# An antibody Fv against Protein C10

The Fv covers a mostly helical surface of Protein C10 from Clupeocephala, where nonpolar patches lie among charged side chains and one helix ends in a loop with exposed backbone. All structures here are computed, and every statement about binding rests on a predicted rating of the interface, not a measurement.

Target: MASAPAQQPTLTIEQARVVLSEVIQAFSVPENAARMEEARESACNDMGKMLQLVLPVATQIQQEVIKAYGFNNEGEGVLKFARLVKMYESQDPEIAAMSVKLKSLLLPPLSTPPIGGGIPAS

Starting design: VH: EVQLVQSGAEVKKPGASVKVSCKASGYTSTIHRDHWVRQAPGQGLEWIGGITAQIGNIYYRRKFQGRVTMTADTSTSTVYMELSSLRSEDTAVYYCARNGRVGGFLRDFFGYWGQGTLVTVSS VL: DVQVTQSPSSLSASVGDRVTITCRSSQSLRYFSGKNALSWYLHKPGKAPQLLIYDASKRASGVPDRFSGSGSGTDFTLTISSLQPEDFATYYCLQSDYHPDTFGQGTKVEIK

Predicted structure:
């Protein structure tokens, strides 16, 4: 078929992996790690506060990384990126693993008491 | 050490189109974002639009929407800007630019610039 | 659209002078990380623009120490501590936080 009427280049699996890896690495940057820790401390191990205080910080870290790739600095860009990652999750086990990792970075699980022993399900 | 080399000067009639190329060399990047910027005589720098071809993220300044098309050929490391329905006020030097990287991360500043392409629109 | 306004539009100075150029954005350009999506460029006629400062305050590779940037949020400053003959040019700030990316209108630095 001749070229499609719209220019809609598809991100390759390798390119998706690069961007996703950069997002994950951003959570290890000292400034970002410090802001995540501050937010977690303020949440006081409460899921309601985790959603209110931690998730927005984590989302902003992600936004800063993907914005350089031309995604909007608003929620629309994060949603477009998430849809691109989801498109490749079923095709590539590495992207699927990285997606799971990113989800736990965006909203870290609650800590369990030491006496209880178990790690909460993510 | 990215270098951006643009196609040569163009003289066009009103109503025609022009396609300017920008070829990157000295770079082994997998993904990059490129921009087109122009300067008309006596004017400042004006952003036209940006493209991350590998992702399909393309944005045009509203003023140019409908007249500008940005494309890329990754096999030749070349990006293009085509401006149609040319008018005398489109006479300008057109620059391509590419975002830089810091610590392996793509950043939002224009780290590399092409030499410019003069497009003259005259009757 | 984010508006970026430079001041002054032009100035006359002598070699050795301290030069200060300001850039004001209609919206905050501060990333959550504390970085700012504000960069400064030098442009001479017939030449490509040249990056001087990124992240509001970081000098690009090869840019002399006399160039410095400061500011955060909406107010930014480019300072040239001791003007040299090659510094007579037009300077632009760029905001790259919101599409469309927008340049300031430029500041022309001329020989007095």
């Amino acid at each position: 078929m001749a070229s499609a009427p719209a220019q809609q280049p598809t991100l390759t699996i390798e390119q998706a992996r690069v961007v996703l890896s950069e997002v994950i690495q951003a959570f290890s940057v000292p400034e970002n790690a410090a802001r995540m820790e501050e937010a977690r401390e303020s949440a006081c191990n409460d899921m309601g506060k985790m959603l209110q205080l931690v998730l927005p910080v984590a989302t902003q870290i992600q936004q800063e990384v993907i914005k350089a790739y031309g995604f909007n600095n608003e929620g629309e860009g994060v949603l477009k990126f998430a849809r691109l990652v989801k498109m490749y999750e079923s095709q590539d086990p590495e992207i699927a693993a990285m997606s799971v990792k990113l989800k736990s970075l965006l909203l870290p699980p609650l800590s369990t008491p030491p006496i209880g022993g178990g790690i909460p399900a993510s | 050490e990215v270098q951006l080399v643009q196609s040569g000067a163009e003289v066009k009639k009103p109503g025609a189109s022009v396609k300017v190329s920008c070829k990157a060399s000295g770079y082994t990047s997998t993904i990059h974002r490129d921009h087109w910027v122009r300067q008309a005589p006596g004017q400042g720098l004006e952003w036209i639009g940006g493209i991350t071809a590998q992702i399909g993220n393309i944005y045009y300044r509203r003023k140019f929407q409908g007249r500008v098309t940005m494309t890329a050929d990754t096999s030749t490391s070349t990006v293009y800007m085509e401006l149609s329905s040319l008018r005398s006020e489109d006479t300008a030097v057109y620059y391509c630019a590419r975002n830089g990287r810091v610590g392996g991360f793509l950043r939002d500043f224009f780290g590399y610039w092409g030499q410019g392409t003069l497009v003259t629109v005259s009757s | 659209d984010v508006q970026v306004t430079q001041s002054p539009s032009s100035l006359s100075a002598s070699v050795g002078d301290r030069v200060t150029i300001t850039c004001r954005s209609s919206q905050s350009l501060r990333y959550f990380s504390g970085k700012n999506a504000l960069s400064w460029y030098l442009h001479k006629p017939g030449k490509a623009p040249q990056l001087l400062i990124y992240d509001a305050s970081k000098r690009a590779s090869g840019v002399p120490d006399r160039f410095s940037g400061s500011g955060s949020g909406t107010d930014f400053t480019l300072t040239i501590s001791s003007l040299q003959p090659e510094d007579f040019a037009t300077y632009y700030c760029l905001q790259s936080d919101y599409h469309p990316d927008t340049f300031g209108q430029g500041t022309k630095v001329e020989i007095k």

Numbering is sequential along each chain. Binder residues are marked VH or VL, and unmarked residues belong to the target. Each mutant is made from the incumbent, the best design so far, and compared with it.

## CDR-H1, CDR-H3 and the VL loops

Mutant 1 combines VH I31K and VL G34D. VH Ile31 rests against Gln15, Val18 and Tyr69, while VL Gly34 grazes Arg35. Computed binding goes down sharply, and the starting design stays. The complex cannot be modelled reliably, though a charge in the isoleucine's partly nonpolar site is a plausible cost.

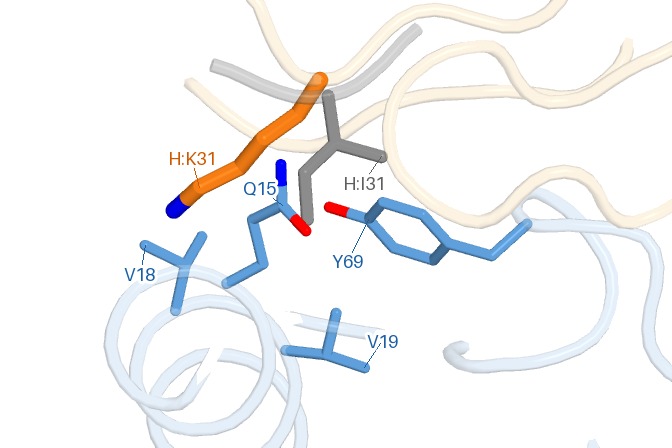
VH I31K is overlaid on the incumbent's pose near Gln15, Val18 and Tyr69, with the old side chain gray, the new one orange and target residues blue. These views use one predicted model apiece and draw its polar contacts as dashes; the text goes by what most predictions agree on, which may be fewer bonds.

Mutant 2 carries VH G104S and VH R107S, at positions that lightly touch Glu22 and Ala68, respectively. Predicted binding is essentially unchanged, and neither change is kept. VH Ser104 hydrogen-bonds to Gln25, and VH Ser107 still brushes Ala68. The new bond may only replace one to water.

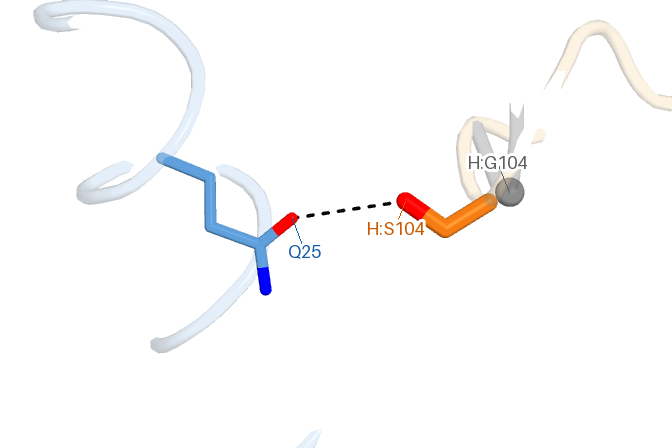
VH G104S is shown with Gln25.

Mutant 3 pairs VH N99L with VL G34S. VH Asn99 just reaches Ala68, as VL Gly34 does Arg35. It is predicted to bind much more tightly and becomes the incumbent. VH Leu99 sits against Ala68, and VL Ser34 skims Glu31, Arg35 and Glu64. The pose shifts, parting VL Tyr31 from Glu64 and VL Phe32 from Gln60, and breaking the hydrogen bond from VL Ser33 to Glu64. Covering the alanine's methyl group with leucine may outweigh these losses, but neither change is tested alone.

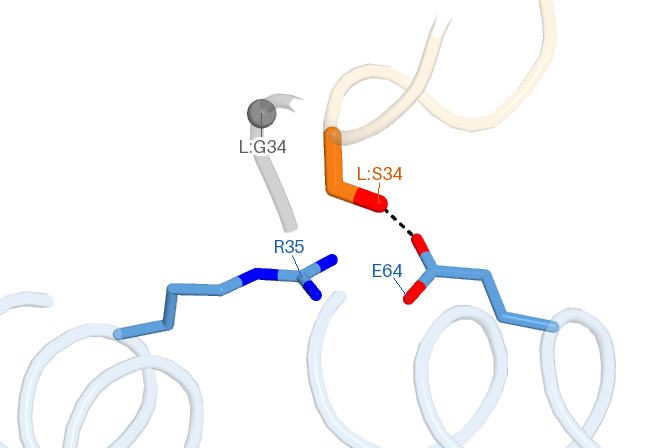
VL G34S is shown with Arg35 and Glu64.

## Around target Glu64 and Lys67

Mutant 4 makes VH D108N and VL S96T. Both original residues engage Lys67, VH Asp108 through a salt bridge and VL Ser96 through its backbone. Computed binding falls steeply, so the incumbent stands. In a shifted pose, VL Thr96 keeps the backbone hydrogen bond, VH Asn108 lies against Ala68, and VL Phe32 leaves Gln63. Losing the salt bridge is the likeliest cause, although threonine's extra bulk could contribute.

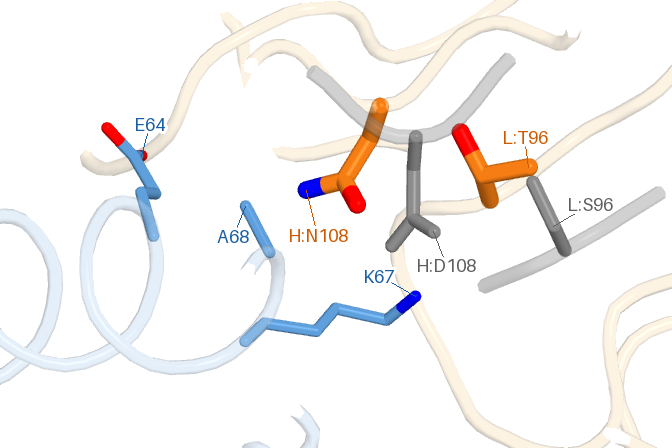
VH D108N and VL S96T appear with Glu64, Lys67 and Ala68.

Mutant 5 alters CDR-L1 with VL F32Y and VL S34N. VL Phe32 contacts Gln63, and VL Ser34 lightly touches Glu31, Arg35 and Glu64. The mutant is predicted to bind far more weakly and is dropped. VL Tyr32 hydrogen-bonds to Arg35 and lies against it and Gln60, while VL Asn34 has no lasting contact. VL Tyr31 regains Glu64, but VH Asn57 loses its hydrogen bond to Lys80. These mixed effects do not readily explain so large a fall.

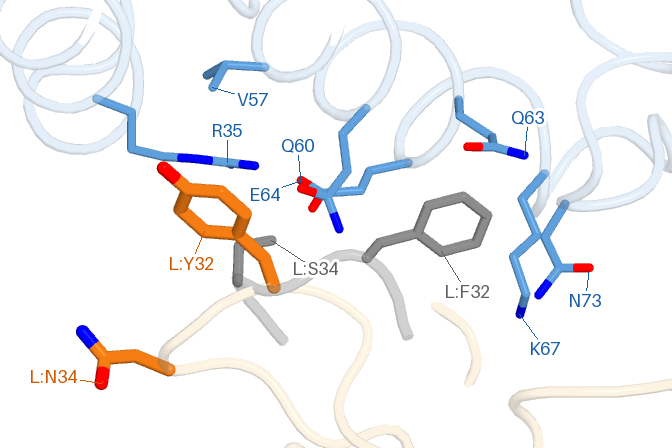
VL F32Y and VL S34N appear with target residues including Arg35, Gln60, Gln63 and Glu64.

Mutant 6 introduces VH Y59A and VL K35N, where neither original residue touches the target consistently. Computed binding goes up, making this the incumbent. VH Ala59 remains out of contact, and VL Asn35 grazes Glu64. VL Phe32 trades Gln63 for Gln60, VH Ile31 leaves Val18, and VH Asn57 loses a hydrogen bond to the Gly70 backbone. The contacts offer no clear explanation, and the effect may be indirect, through how the loops settle.

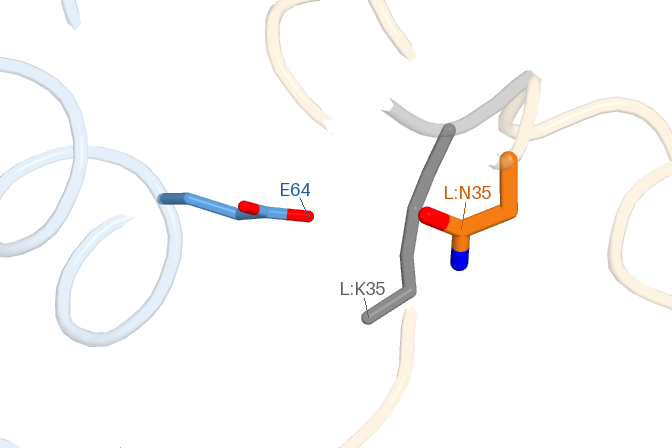
VL K35N is shown near Glu64, with the earlier binder overlaid on the new pose.

## Target Ala68 to Gly70 and their surroundings

Mutant 7 joins VH R33H to the reversion VH L99N. VH Arg33 lies against Gly70, and VH Leu99 against Ala68. Predicted binding is much weaker, and the pair is discarded. No dependable pose emerges. Histidine may lack arginine's reach, and asparagine is probably a poorer partner for alanine.

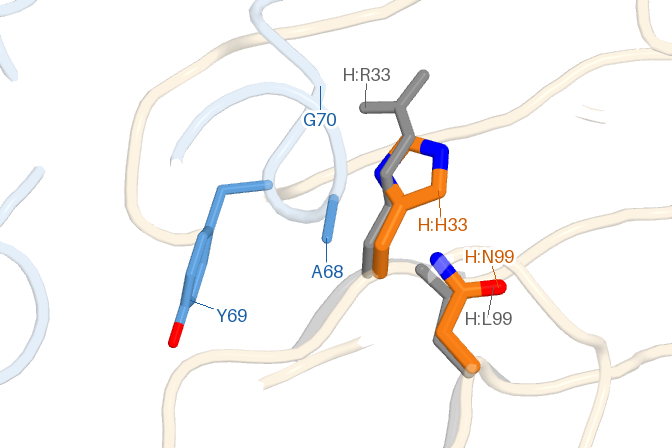
VH R33H and VH L99N appear with Ala68, Tyr69 and Gly70.

Mutant 8 takes VH R33H with VL H99D, changing the arginine at Gly70 and a CDR-L3 histidine with no regular target partner. Computed binding drops far below the incumbent's, and the Fv's placement is uncertain. Suspicion again falls on the lost arginine, though the added negative charge could also matter.

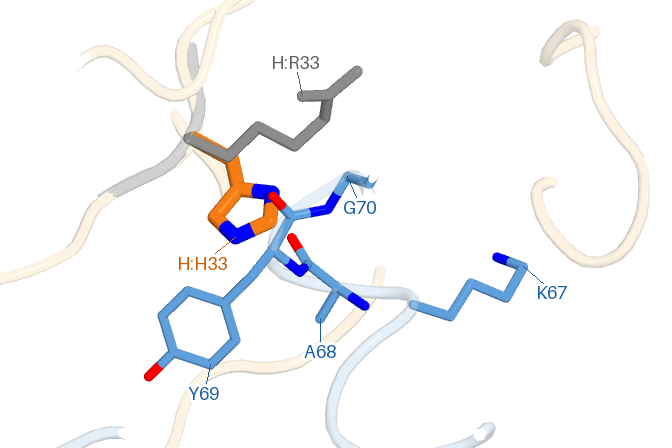
VH R33H is overlaid on the incumbent's pose beside Lys67, Ala68, Tyr69 and Gly70.

Mutant 9 contains VH L106K and VL F32Y. VH Leu106 covers Ala68 and Tyr69, while VL Phe32 now nestles among Arg35, Gln60, Ile61 and Glu64. It is predicted to bind much more weakly, with no trustworthy structure to inspect. Burying lysine in place of leucine is probably costly, and the tyrosine, shared with mutant 5, may add to the loss.

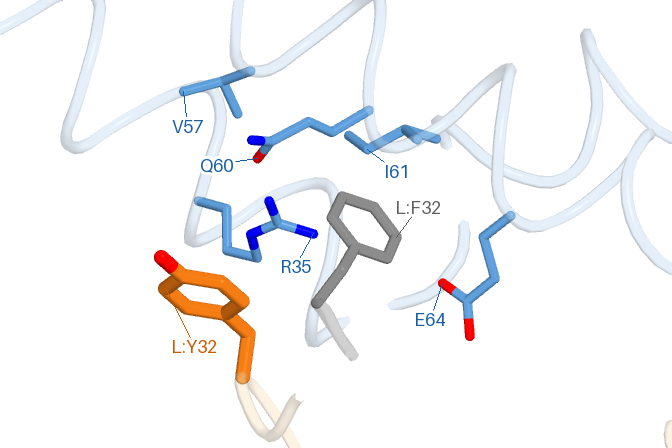
VL F32Y is overlaid on the incumbent's pose among Arg35, Val57, Gln60, Ile61 and Glu64.

Mutant 10 has VH T52Y and VL S34E. VH Thr52 touches Tyr69 and hydrogen-bonds to its backbone, and VL Ser34 brushes Glu31. Computed binding goes down by a wide margin, and the pose is unresolved. Tyrosine may be too large for threonine's close approach, while glutamate could be repelled by Glu31.

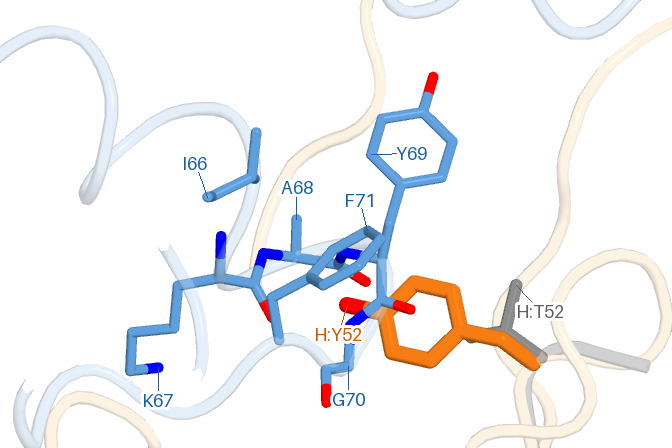
VH T52Y is overlaid on the incumbent's pose along the stretch from Ile66 to Phe71.

## CDR-H1, CDR-H3 and CDR-L3

Mutant 11 couples VH R33H with VH F105R. VH Arg33 meets Gly70, and VH Phe105 spreads over Glu22, Gln25, Ala26 and Val29. The prediction is for far weaker binding, without a reliable pose. Even with Glu22 nearby, arginine may be a poor substitute for a ring on Ala26 and Val29, but its effect cannot be separated from the histidine's.

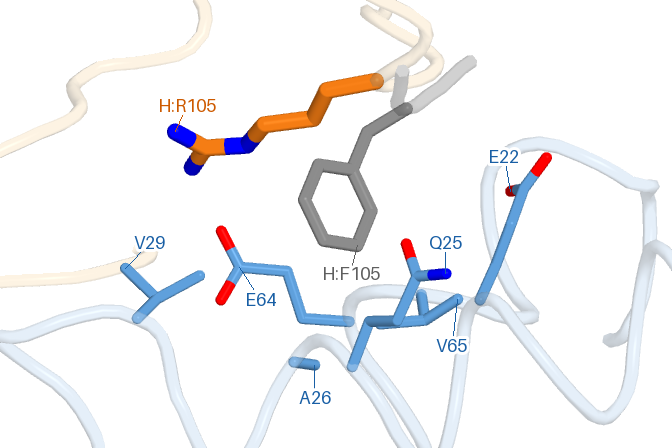
VH F105R is overlaid on the incumbent's pose facing Glu22, Gln25, Ala26 and Val29.

Mutant 12 brings together VH L99N and VL H99D. VH Leu99 contacts Ala68, whereas VL His99 has no steady partner. Computed binding declines heavily, leaving the incumbent in place. VH Asn99 hydrogen-bonds to the Ala68 backbone, VL Asp99 meets Asn72, and VH Ile31 regains Val18, but VH Asn57 loses its bond to Lys80. Together with mutants 3 and 7, this suggests that nonpolar contact at Ala68 is worth more than a hydrogen bond, though no mutant isolates it.

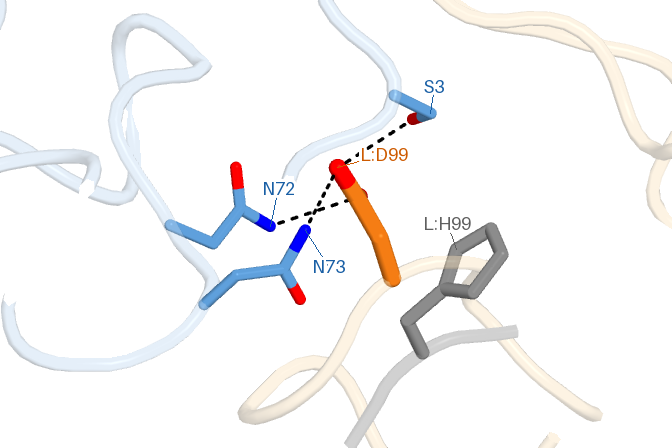
VL H99D is shown with Ser3, Asn72 and Asn73.

Mutant 13 makes VH I31W and VL D97Q. VH Ile31 fits against Leu11, Gln15 and Tyr69, and VL Asp97 only skirts Lys67 and Asn73. It is predicted to bind far more weakly, and its contacts cannot be assigned. Tryptophan may crowd the isoleucine's site, and glutamine removes a charge that could attract Lys67.

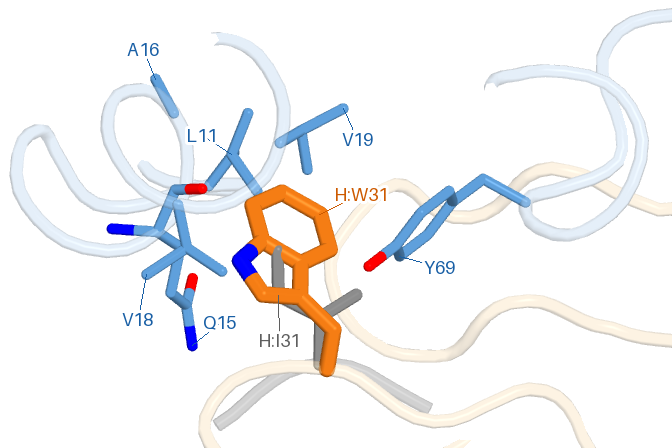
VH I31W is overlaid on the incumbent's pose near Leu11, Gln15, Val18 and Tyr69.

Mutant 14 changes neighbors with VH F105W and VH L106R. VH Phe105 lies along the helix from Glu22 to Val29, and VH Leu106 against Ala68 and Tyr69. Computed binding goes down greatly, and no pose is convincing. As in mutant 9, a charged residue replacing the leucine is a likely burden, and the larger ring may also fit poorly.

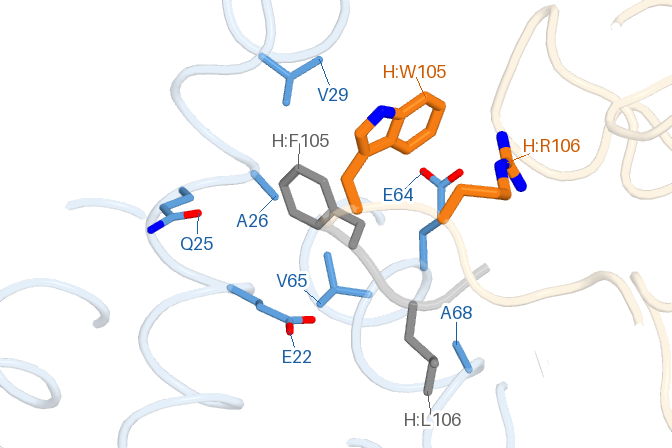
VH F105W and VH L106R are overlaid on the incumbent's pose near Glu22, Ala26, Val29 and Ala68.

## The whole interface

The best design is mutant 6, which carries VH Y59A, VH N99L, VL G34S and VL K35N and is predicted to bind much more tightly than the start.

Final design: VH: EVQLVQSGAEVKKPGASVKVSCKASGYTSTIHRDHWVRQAPGQGLEWIGGITAQIGNIAYRRKFQGRVTMTADTSTSTVYMELSSLRSEDTAVYYCARLGRVGGFLRDFFGYWGQGTLVTVSS VL: DVQVTQSPSSLSASVGDRVTITCRSSQSLRYFSSNNALSWYLHKPGKAPQLLIYDASKRASGVPDRFSGSGSGTDFTLTISSLQPEDFATYYCLQSDYHPDTFGQGTKVEIK

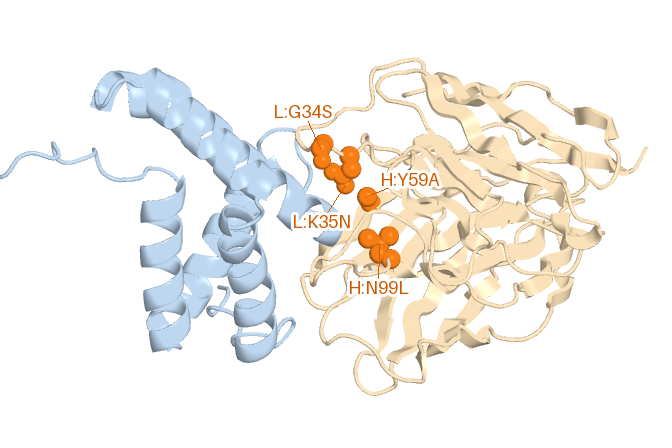
The final complex shows the target in pale blue and the Fv in pale orange, with side chains that differ from the start as orange spheres.

The predictions favor nonpolar side chains of moderate size around Ala68 and Tyr69, supplied by VH Ile31, VH Ile55, VH Leu99 and VH Leu106. Small polar residues, VH Thr52 and VH Asn57, hydrogen-bond to the Tyr69 backbone, and the long VH Arg33 reaches Gly70. Charges are matched, VH Asp108 with Lys67 and VH Arg101 with Glu22. Phenylalanine suits both flanks, with VH Phe105 on Ala26 and Val29 and VL Phe32 beside Arg35 and Ile61.

Because all changes come in pairs, the cautions are inferences. The predictions disfavor charge at the nonpolar contacts, large rings at VH 31 and VH 52, histidine at VH 33, tyrosine at VL 32, and neutralizing VH Asp108. They favor keeping nonpolar packing and paired charges over adding hydrogen bonds.